# An antibody Fv against 8-oxo-dGTP diphosphatase

The surface this antibody covers on 8-oxo-dGTP diphosphatase from Lachnospiraceae is mostly helical and rich in acidic side chains, with hydrophobic and basic residues set among them. The structures and binding outcomes described here all come from computation, not experiment.

Target: MKNHKLIDGRLLQTNKKFSALKESQKTKIAEWEYEAYKDCYLKYKKVPDKRRVDEILISVFEKIEAAEIWIPEDEIYKHYQSRHSKLLKRLKKEFSEDFQDENVTE

Starting design: VH: QVQLVQSGAEVKKPGESLKISCKGSGYGSDMRNIGWVRQKPGKGLEWVGIINLKNSVTRYSPSFQGLVTFSADKSSSTAYLQWSSLQASDTAIYYCARSQGRYTYYGLHVWGQGTTVTVSS VL: QSVLTQPPSASGTPGQRVTISCSGGSSDSDGTPFNWYQQLPATAPKLLIYNDNVRRSGVSDRFSGSKSGTSASLAISGLQSVDEADYFCAAWDESLGAALFGGGTKLTVL

Co-folded model of the target and the binder:
């Protein structure tokens, strides 16, 4: 069967897009992405750059697996990367004191 | 939950061939990078190497180069570890494991239960 | 093959804090993360700490990791008998293109 694989008796779409997820699943993943982005910020005391994407998404993948959400990993990479400006705006809002007196590179 | 299920224990004689398997199951069965780890009786963990299931690229630890062969079946999410001629020194437990995401240097998050290989005359 | 050096054993009494060290022979560890695994008897290894200090989901906050230069440490606070296990550090060696494991530390709870 093209574009599908059988896992534990379930037929999973191998070309499934992030947009095809349930709205509740999209919301959970977006929140997990922000939590991981924030944790990275707190760890290094600087805004995460593009080289941190693999480090950040490890915990997101763990939560996706625990919630039994089927989505190809590449769709999560693309979704995270497309949201960086939103993640940064949210970070700056939550930690506004940190950004008033600092040079911050986007 | 994501699981890696390995084939059962093997008892072999020197010179025999062997192929053991590691099958991914559960929603997180993205078998992008499967690593193999050896543990000889009473010893520590040794990296054997890695196979990328999307492009079949392999990388072997230098001490295992030429001694084992990795292969995979993408349609069944199964990785294989293979010997053409077993030696007594191959007696060990062999684990398969995978990382989260694209790279293994952030750790091996999912482990198989191990396959015990015993090679004796 | 490069070596990550761990003490072969460590011990403590219940409630104590124990640290297990891991030192690499490689000068190229600044950007290379250390990972820590626990292996209970007759079981597969379990990832505890990855990326130097990030605790795996579901791992007790009694476990923590740190890195300084080419050395890493695993700390276990509030030691319990269930912590009795082998502990392995691991790191990627870019020059070899391979992962390295330390020799392991057998932790005994007295």
């Amino acid at each position: 069967m093209k574009n599908h694989k059988l896992i534990d008796g379930r037929l999973l779409q191998t070309n499934k897009k992030f947009s095809a997820l349930k709205e509740s699943q999209k919301t959970k993943i977006a929140e997990w992405e922000y939590e991981a982005y924030k944790d990275c910020y707190l760890k290094y005391k600087k805004v995460p750059d593009k080289r941190r994407v693999d480090e950040i998404l490890i915990s997101v993948f763990e939560k996706i697996e625990a919630a039994e959400i089927w989505i190809p990993e590449d769709e999560i990479y693309k979704h995270y990367q497309s949201r960086h400006s939103k993640l940064l705006k949210r970070l700056k809002k939550e930690f506004s004191e940190d950004f008033q007196d600092e040079n911050v590179t986007e | 939950q994501v699981q890696l299920v390995q084939s059962g224990a093997e008892v072999k004689k020197p010179g025999e061939s062997l192929k053991i398997s590691c099958k991914g199951s559960g929603y997180g069965s993205d078998m992008r990078n499967i690593g193999w780890v050896r543990q000889k009786p009473g010893k520590g963990l040794e990296w054997v190497g890695i196979i990328n299931l999307k492009n079949s690229v392999t990388r072997y630890s230098p001490s295992f180069q030429g001694l084992v062969t990795f292969s995979a079946d993408k349609s069944s999410s199964t990785a294989y570890l293979q010997w053409s001629s077993l030696q007594a020194s191959d007696t060990a437990i062999y684990y398969c494991a995978r990382s989260q995401g694209r790279y293994t240097y952030y750790g091996l998050h999912v482990w198989g239960q191990g396959t015990t290989v015993t090679v004796s005359s | 093959q490069s070596v990550l050096t761990q003490p072969p054993s460590a011990s403590g009494t219940p409630g104590q804090r124990v640290t297990i060290s891991c030192s690499g022979g490689s000068s190229d560890s600044d950007g290379t993360p250390f990972n820590w695994y626990q292996q209970l008897p007759a079981t597969a290894p379990k990832l505890l700490i990855y990326n130097d200090n990030v605790r795996r989901s579901g791992v007790s906050d009694r476990f923590s990791g740190s890195k300084s230069g080419t050395s890493a440490s695993l700390a276990i606070s509030g030691l319990q008998s269930v912590d009795e296990a082998d502990y392995f550090c691991a790191a990627w060696d870019e020059s070899l293109g391979a992962a390295l494991f330390g020799g392991g530390t057998k932790l005994t709870v007295l």

Numbering runs sequentially along each chain. Binder residues are marked heavy or light, and unmarked residues belong to the target. Each mutant is built from the current lead, the best design so far, and compared with it.

## The heavy CDR3 loop

Problem: What does heavy G101W do to binding?

Solution: Predicted affinity falls sharply. The glycine only grazes target F61, E73 and Y77, and with tryptophan the complex cannot be modelled reliably. The site may lack room for a large ring, or the loop may need glycine's backbone flexibility.

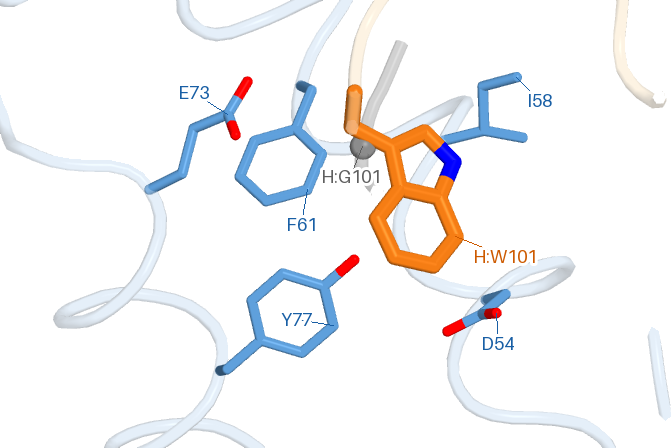
Heavy G101W, with the old residue in gray, the new in orange, and target residues including F61, E73 and Y77 in blue. The close-ups each come from a single predicted structure, whose polar contacts are dashed; a bond that most other predictions lack is treated as absent in the text.

Problem: How do heavy R102F and heavy Y106R fare together?

Solution: The calculation strongly disfavors the pair. In the current lead, heavy R102 forms a salt bridge with D54 and meets Y77 through packing and a backbone hydrogen bond, while heavy Y106 lies against D54, E55 and I58. The mutant has no dependable bound structure, and neither swap can be blamed alone.

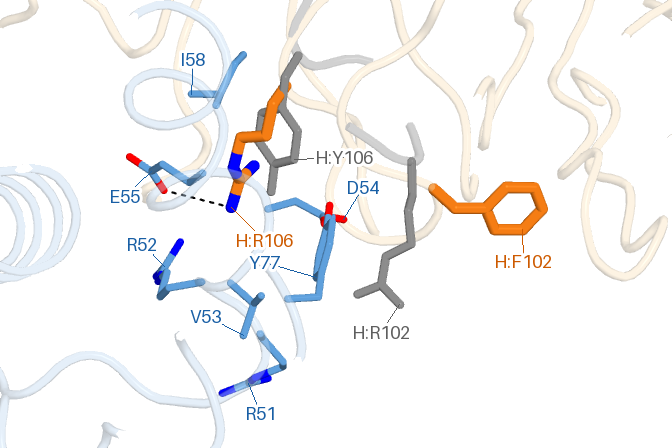
Heavy R102F and heavy Y106R with target D54, E55, I58 and Y77.

## Heavy CDR1 and light CDR2

Problem: What follows from heavy S29R?

Solution: Predicted affinity hardly moves. Serine brushes K5 and I7, whereas arginine rests on F61 and forms a salt bridge with E73. Neighboring heavy D30 stops packing against E73, which may offset the gain.

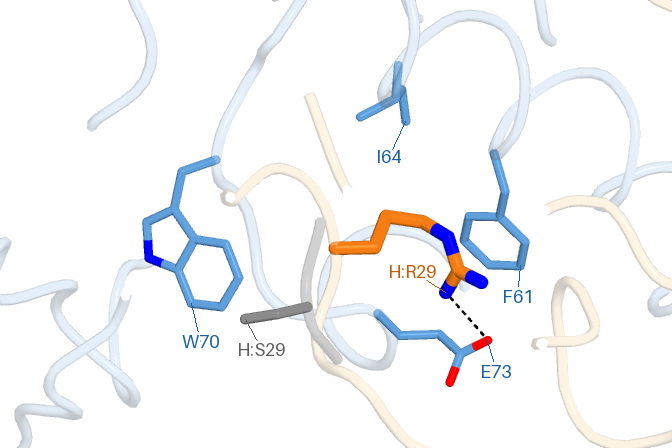
Heavy S29R near target F61, W70 and E73, with the old binder laid onto the new pose.

Problem: How does light N51I compare with the current lead?

Solution: The two are about level by the score. Isoleucine keeps the backbone hydrogen bond to K43 and the packing against E55, but its hydrocarbon side chain cannot hydrogen-bond to E55. A new hydrogen bond from heavy Q100 to the F61 backbone may compensate.

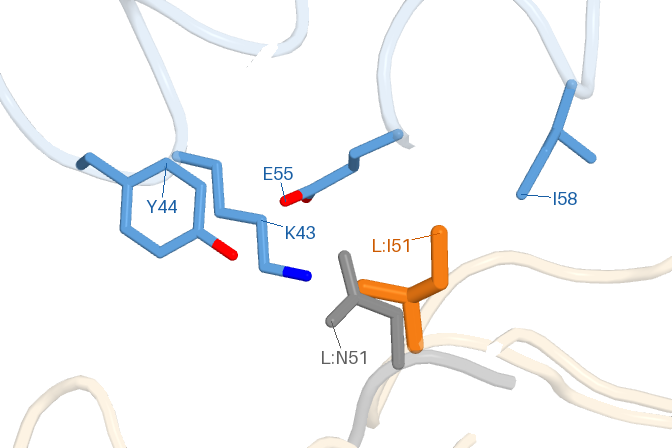
Light N51I beside target K43, Y44, E55 and I58.

Problem: What is the effect of heavy D30H?

Solution: The calculation shows no real preference. Histidine removes a negative charge close to E73 and extends the packing from E73 to W70 and P72, while heavy Q100 gains a hydrogen bond to the F61 backbone. These contacts look helpful and do not explain the flat result.

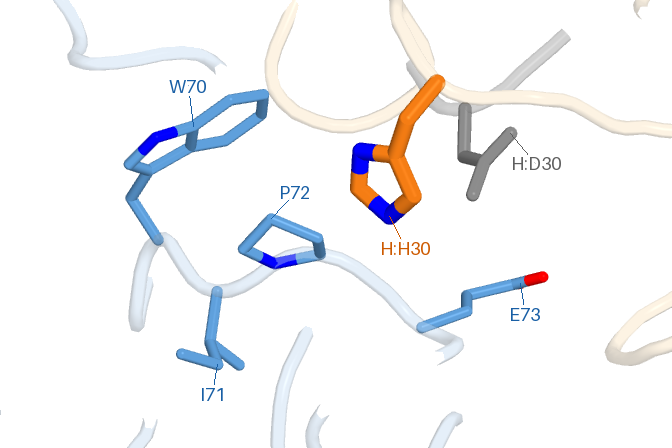
Heavy D30H with target W70, P72 and E73.

Problem: What happens with heavy R32K?

Solution: Binding is predicted to stay much the same. Lysine preserves the salt bridge to D74 and adds both packing and a salt bridge at E73, while heavy D30 loses contact with that glutamate. The extra charge pair seems to be worth little, and the starting design remains the current lead.

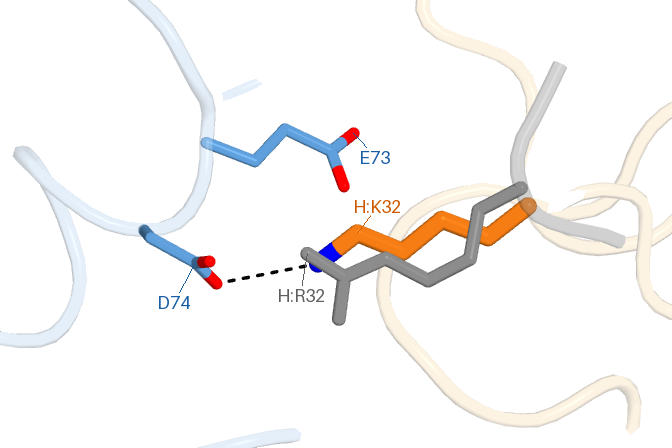
Heavy R32K with target E73 and D74.

Problem: How does light V54N fare?

Solution: It is predicted to strengthen binding, and this mutant becomes the current lead. Neither valine nor asparagine holds a lasting contact with the target, but light Y50 gains packing against E62. The effect is presumably indirect, perhaps through the way the loop settles.

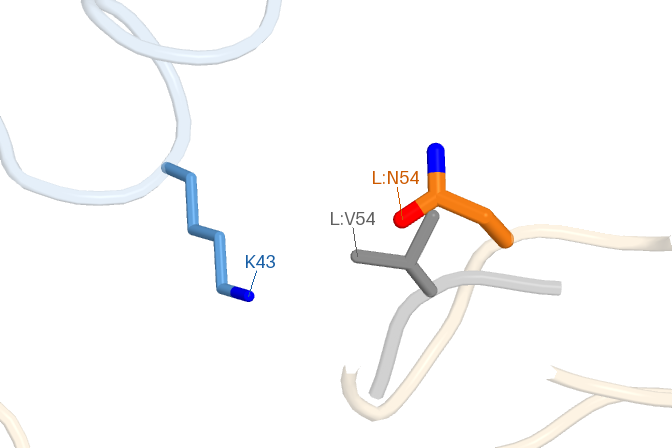
Light V54N with target K43.

## Charged contacts around target D54 and D74

Problem: What does heavy R102N do?

Solution: Predicted affinity falls. Short, neutral asparagine only skims D54 and Y77, giving up arginine's salt bridge, backbone hydrogen bond and packing. Heavy Y27 also leaves W70 and heavy D30 loses its hydrogen bond to the E73 backbone, although heavy R32 gains packing against E73. Arginine probably suits this site by combining reach with positive charge, consistent with the earlier mutant carrying phenylalanine here.

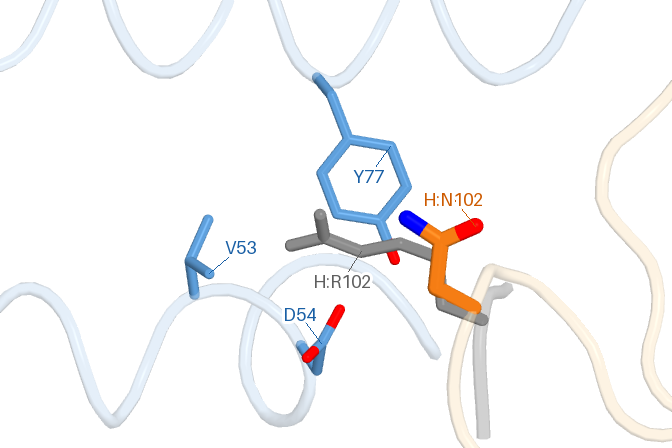
Heavy R102N with target V53, D54 and Y77.

Problem: What comes of combining heavy R32Q with light D30I?

Solution: The predicted stability of the complex is essentially unchanged. The salt bridges from heavy R32 to D74 and from light D30 to R52 disappear, and neither replacement keeps a steady contact. These bridges may contribute little, as often happens when pairing charges barely repays the cost of shedding their water.

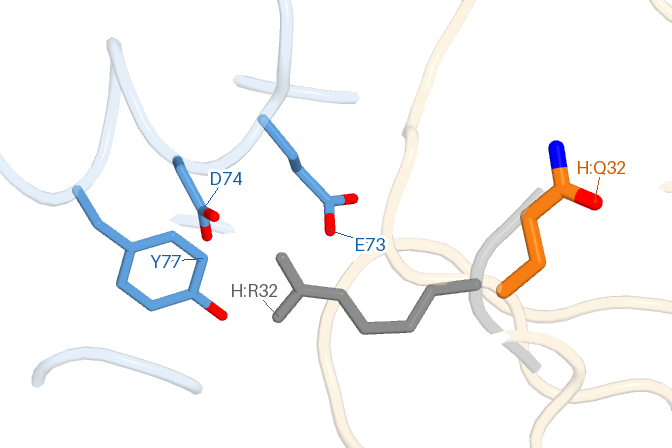
Heavy R32Q with target E73, D74 and Y77.

## The helix face around target F61

Problem: How do heavy Q100F and heavy Y105N fare together?

Solution: The mutant is far superior by the score and becomes the current lead. Glutamine touches F61 and hydrogen-bonds to E65, whereas phenylalanine lies across F61, E62 and E65, and light R56 gains a salt bridge to E65. A ring plausibly suits the patch formed by F61 and the glutamates' hydrocarbon stems. Heavy position 105 has no persistent target contact before or after, but it could influence loop shape, so the credit belongs to the pair.

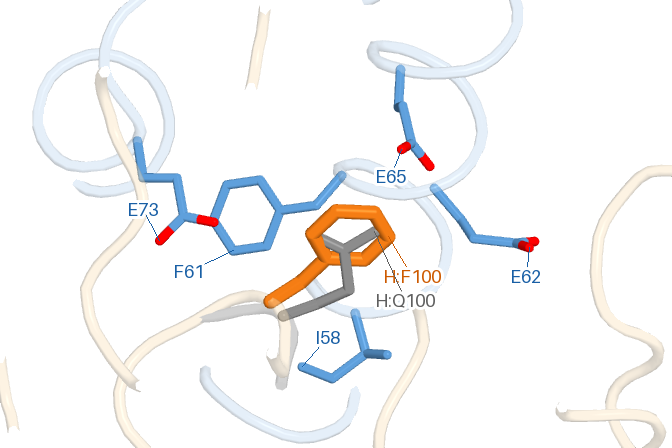
Heavy Q100F with target F61, E62 and E65.

## Light CDR1 and CDR2

Problem: What is the effect of light P33D?

Solution: This swap is predicted to destabilize the complex. Neither residue steadily engages the target, yet contacts shift elsewhere. Heavy R102 trades its D54 salt bridge for one with D74, heavy Y27 leaves W70 to hydrogen-bond with R10, heavy S29 gains a hydrogen bond to E65, and light Y50 loses S59. Proline's rigidity may help hold the neighboring loops in place.

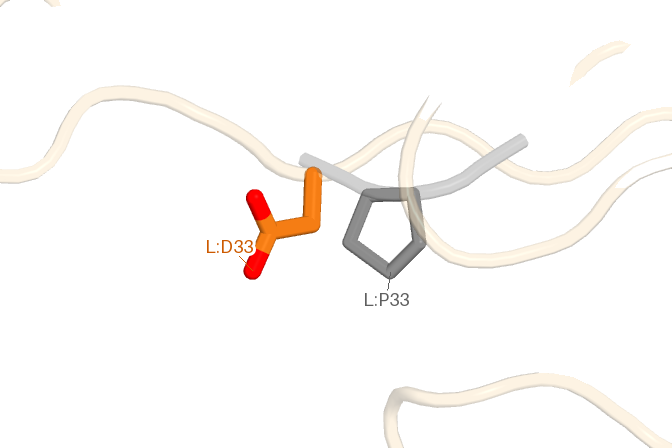
Light P33D, with no target residue close enough to draw.

Problem: How does light N51L compare with the current lead?

Solution: It is inferior by the score. Leucine still packs against E55 and adds contact with I58 and a backbone hydrogen bond to K43, but loses the hydrogen bond to E55. Isoleucine loses that bond too without penalty, so the explanation may lie in leucine's shape or in the swaps adopted since.

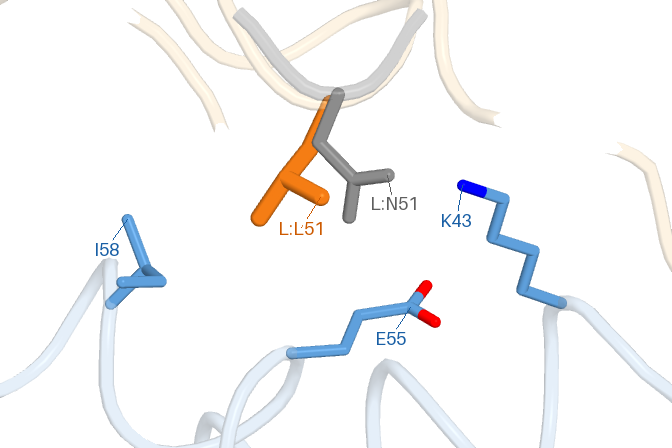
Light N51L with target K43, E55 and I58.

Problem: What follows from light S57K?

Solution: Predicted affinity holds about steady. The backbone hydrogen bond to E62 remains, and lysine adds packing against E65 and A66 and a salt bridge to E65. Light R56 already pairs with E65, so a second positive partner may add little.

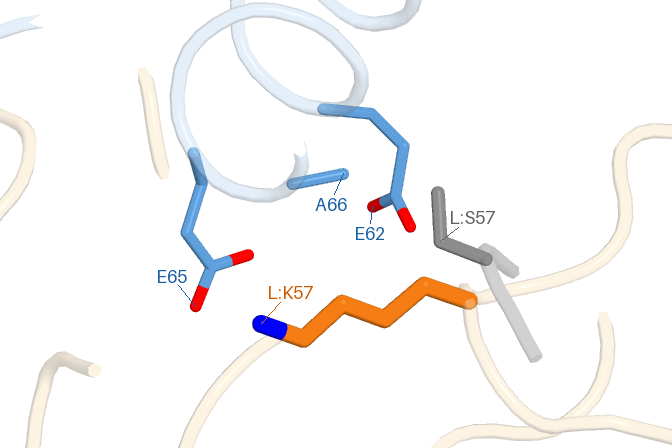
Light S57K with target E62, E65 and A66.

## The loops flanking heavy CDR3

Problem: What do heavy G26I and heavy D30Y do together?

Solution: They are predicted to weaken binding. Isoleucine settles against I7, which glycine only brushes. Tyrosine keeps contact with W70 and reaches K5, but gives up aspartate's packing against P72 and hydrogen bond to the E73 backbone. Farther off, heavy H109 gains I58, while light Y50 loses packing against S59 and E62, and light R56 against E62. The added bulk may shift the antibody, though neither swap is tested alone.

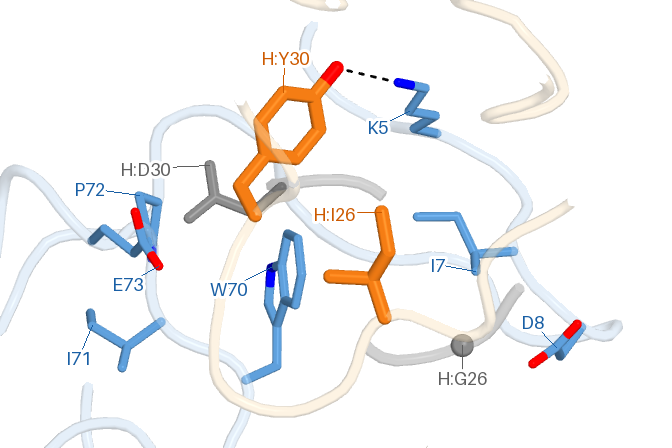
Heavy G26I and heavy D30Y with target K5, I7, W70, P72 and E73.

Problem: What happens with light N53S?

Solution: The calculation neither favors nor disfavors it. Neither side chain has a stable target contact, and a new hydrogen bond from heavy Y27 to R10 brings no evident benefit.

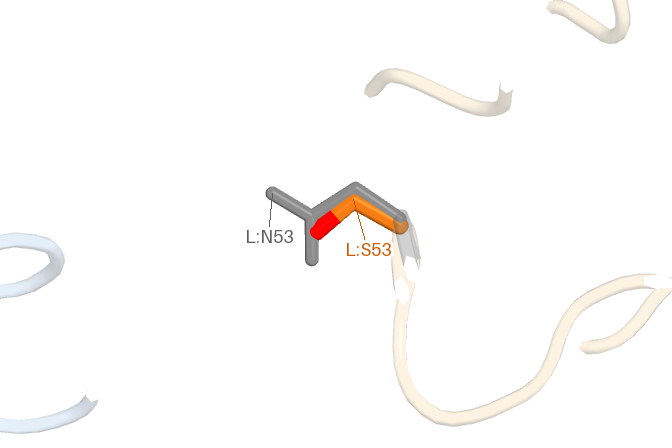
Light N53S, with no target residue near enough to show.

## The base of heavy CDR3

Problem: How does a mutant with heavy F100R and heavy V110L fare?

Solution: Predicted affinity drops steeply. Arginine still touches F61 and forms a salt bridge with E65, but lacks the ring's packing against E62 and E65. Light R56 loses its own bridge to E65, and light Y50 loses S59. Leucine, meanwhile, gives up valine's faint contact with E65. Arginine may merely displace an existing charge partner at the cost of packing, but the two swaps cannot be separated.

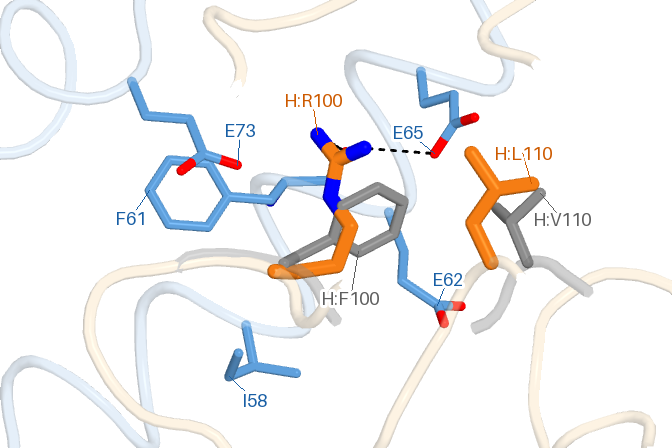
Heavy F100R and heavy V110L with target F61, E62 and E65.

## The whole interface

The best design carries light V54N, heavy Q100F and heavy Y105N. It is predicted to bind far more strongly than the starting design, and its interface is modelled with moderate confidence.

Final design: VH: QVQLVQSGAEVKKPGESLKISCKGSGYGSDMRNIGWVRQKPGKGLEWVGIINLKNSVTRYSPSFQGLVTFSADKSSSTAYLQWSSLQASDTAIYYCARSFGRYTNYGLHVWGQGTTVTVSS VL: QSVLTQPPSASGTPGQRVTISCSGGSSDSDGTPFNWYQQLPATAPKLLIYNDNNRRSGVSDRFSGSKSGTSASLAISGLQSVDEADYFCAAWDESLGAALFGGGTKLTVL

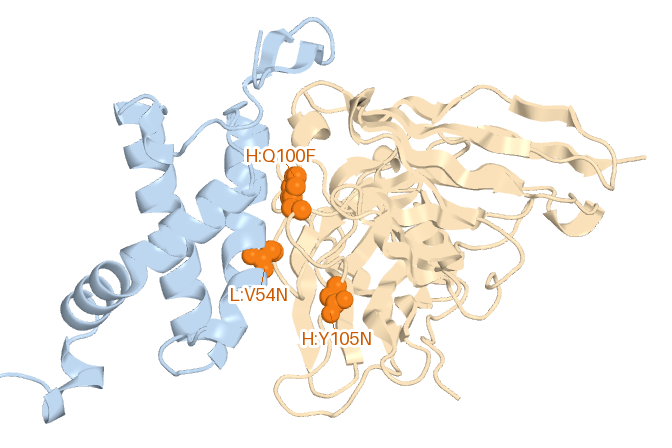
The final complex, with the target pale blue, the binder pale orange and side chains that differ from the start as orange spheres.

The predictions favor a binder that lays aromatic rings along the target helix from D54 to E65, with positive charges at particular sites beside them. Heavy F100 covers F61, E62 and E65, while heavy Y106 and light Y50 meet I58. Long, positive heavy R102 reaches D54 and Y77, and light R56 pairs with E62 and E65.

Around this core, they favor keeping glycine at heavy 101, proline at light 33 and asparagine at light 54, with heavy N105 retained alongside heavy F100. Asparagine is preferred to leucine at light 51.

The changes they disfavor are tryptophan at heavy 101, a neutral side chain at heavy 102, bulk at heavy 26 and 30 together, and arginine in place of the heavy CDR3 rings at 100 or 106, although those arginines appear only in double mutants. Acidic as this surface is, extra salt bridges from heavy 29, heavy 32 or light 57 bring no clear predicted gain.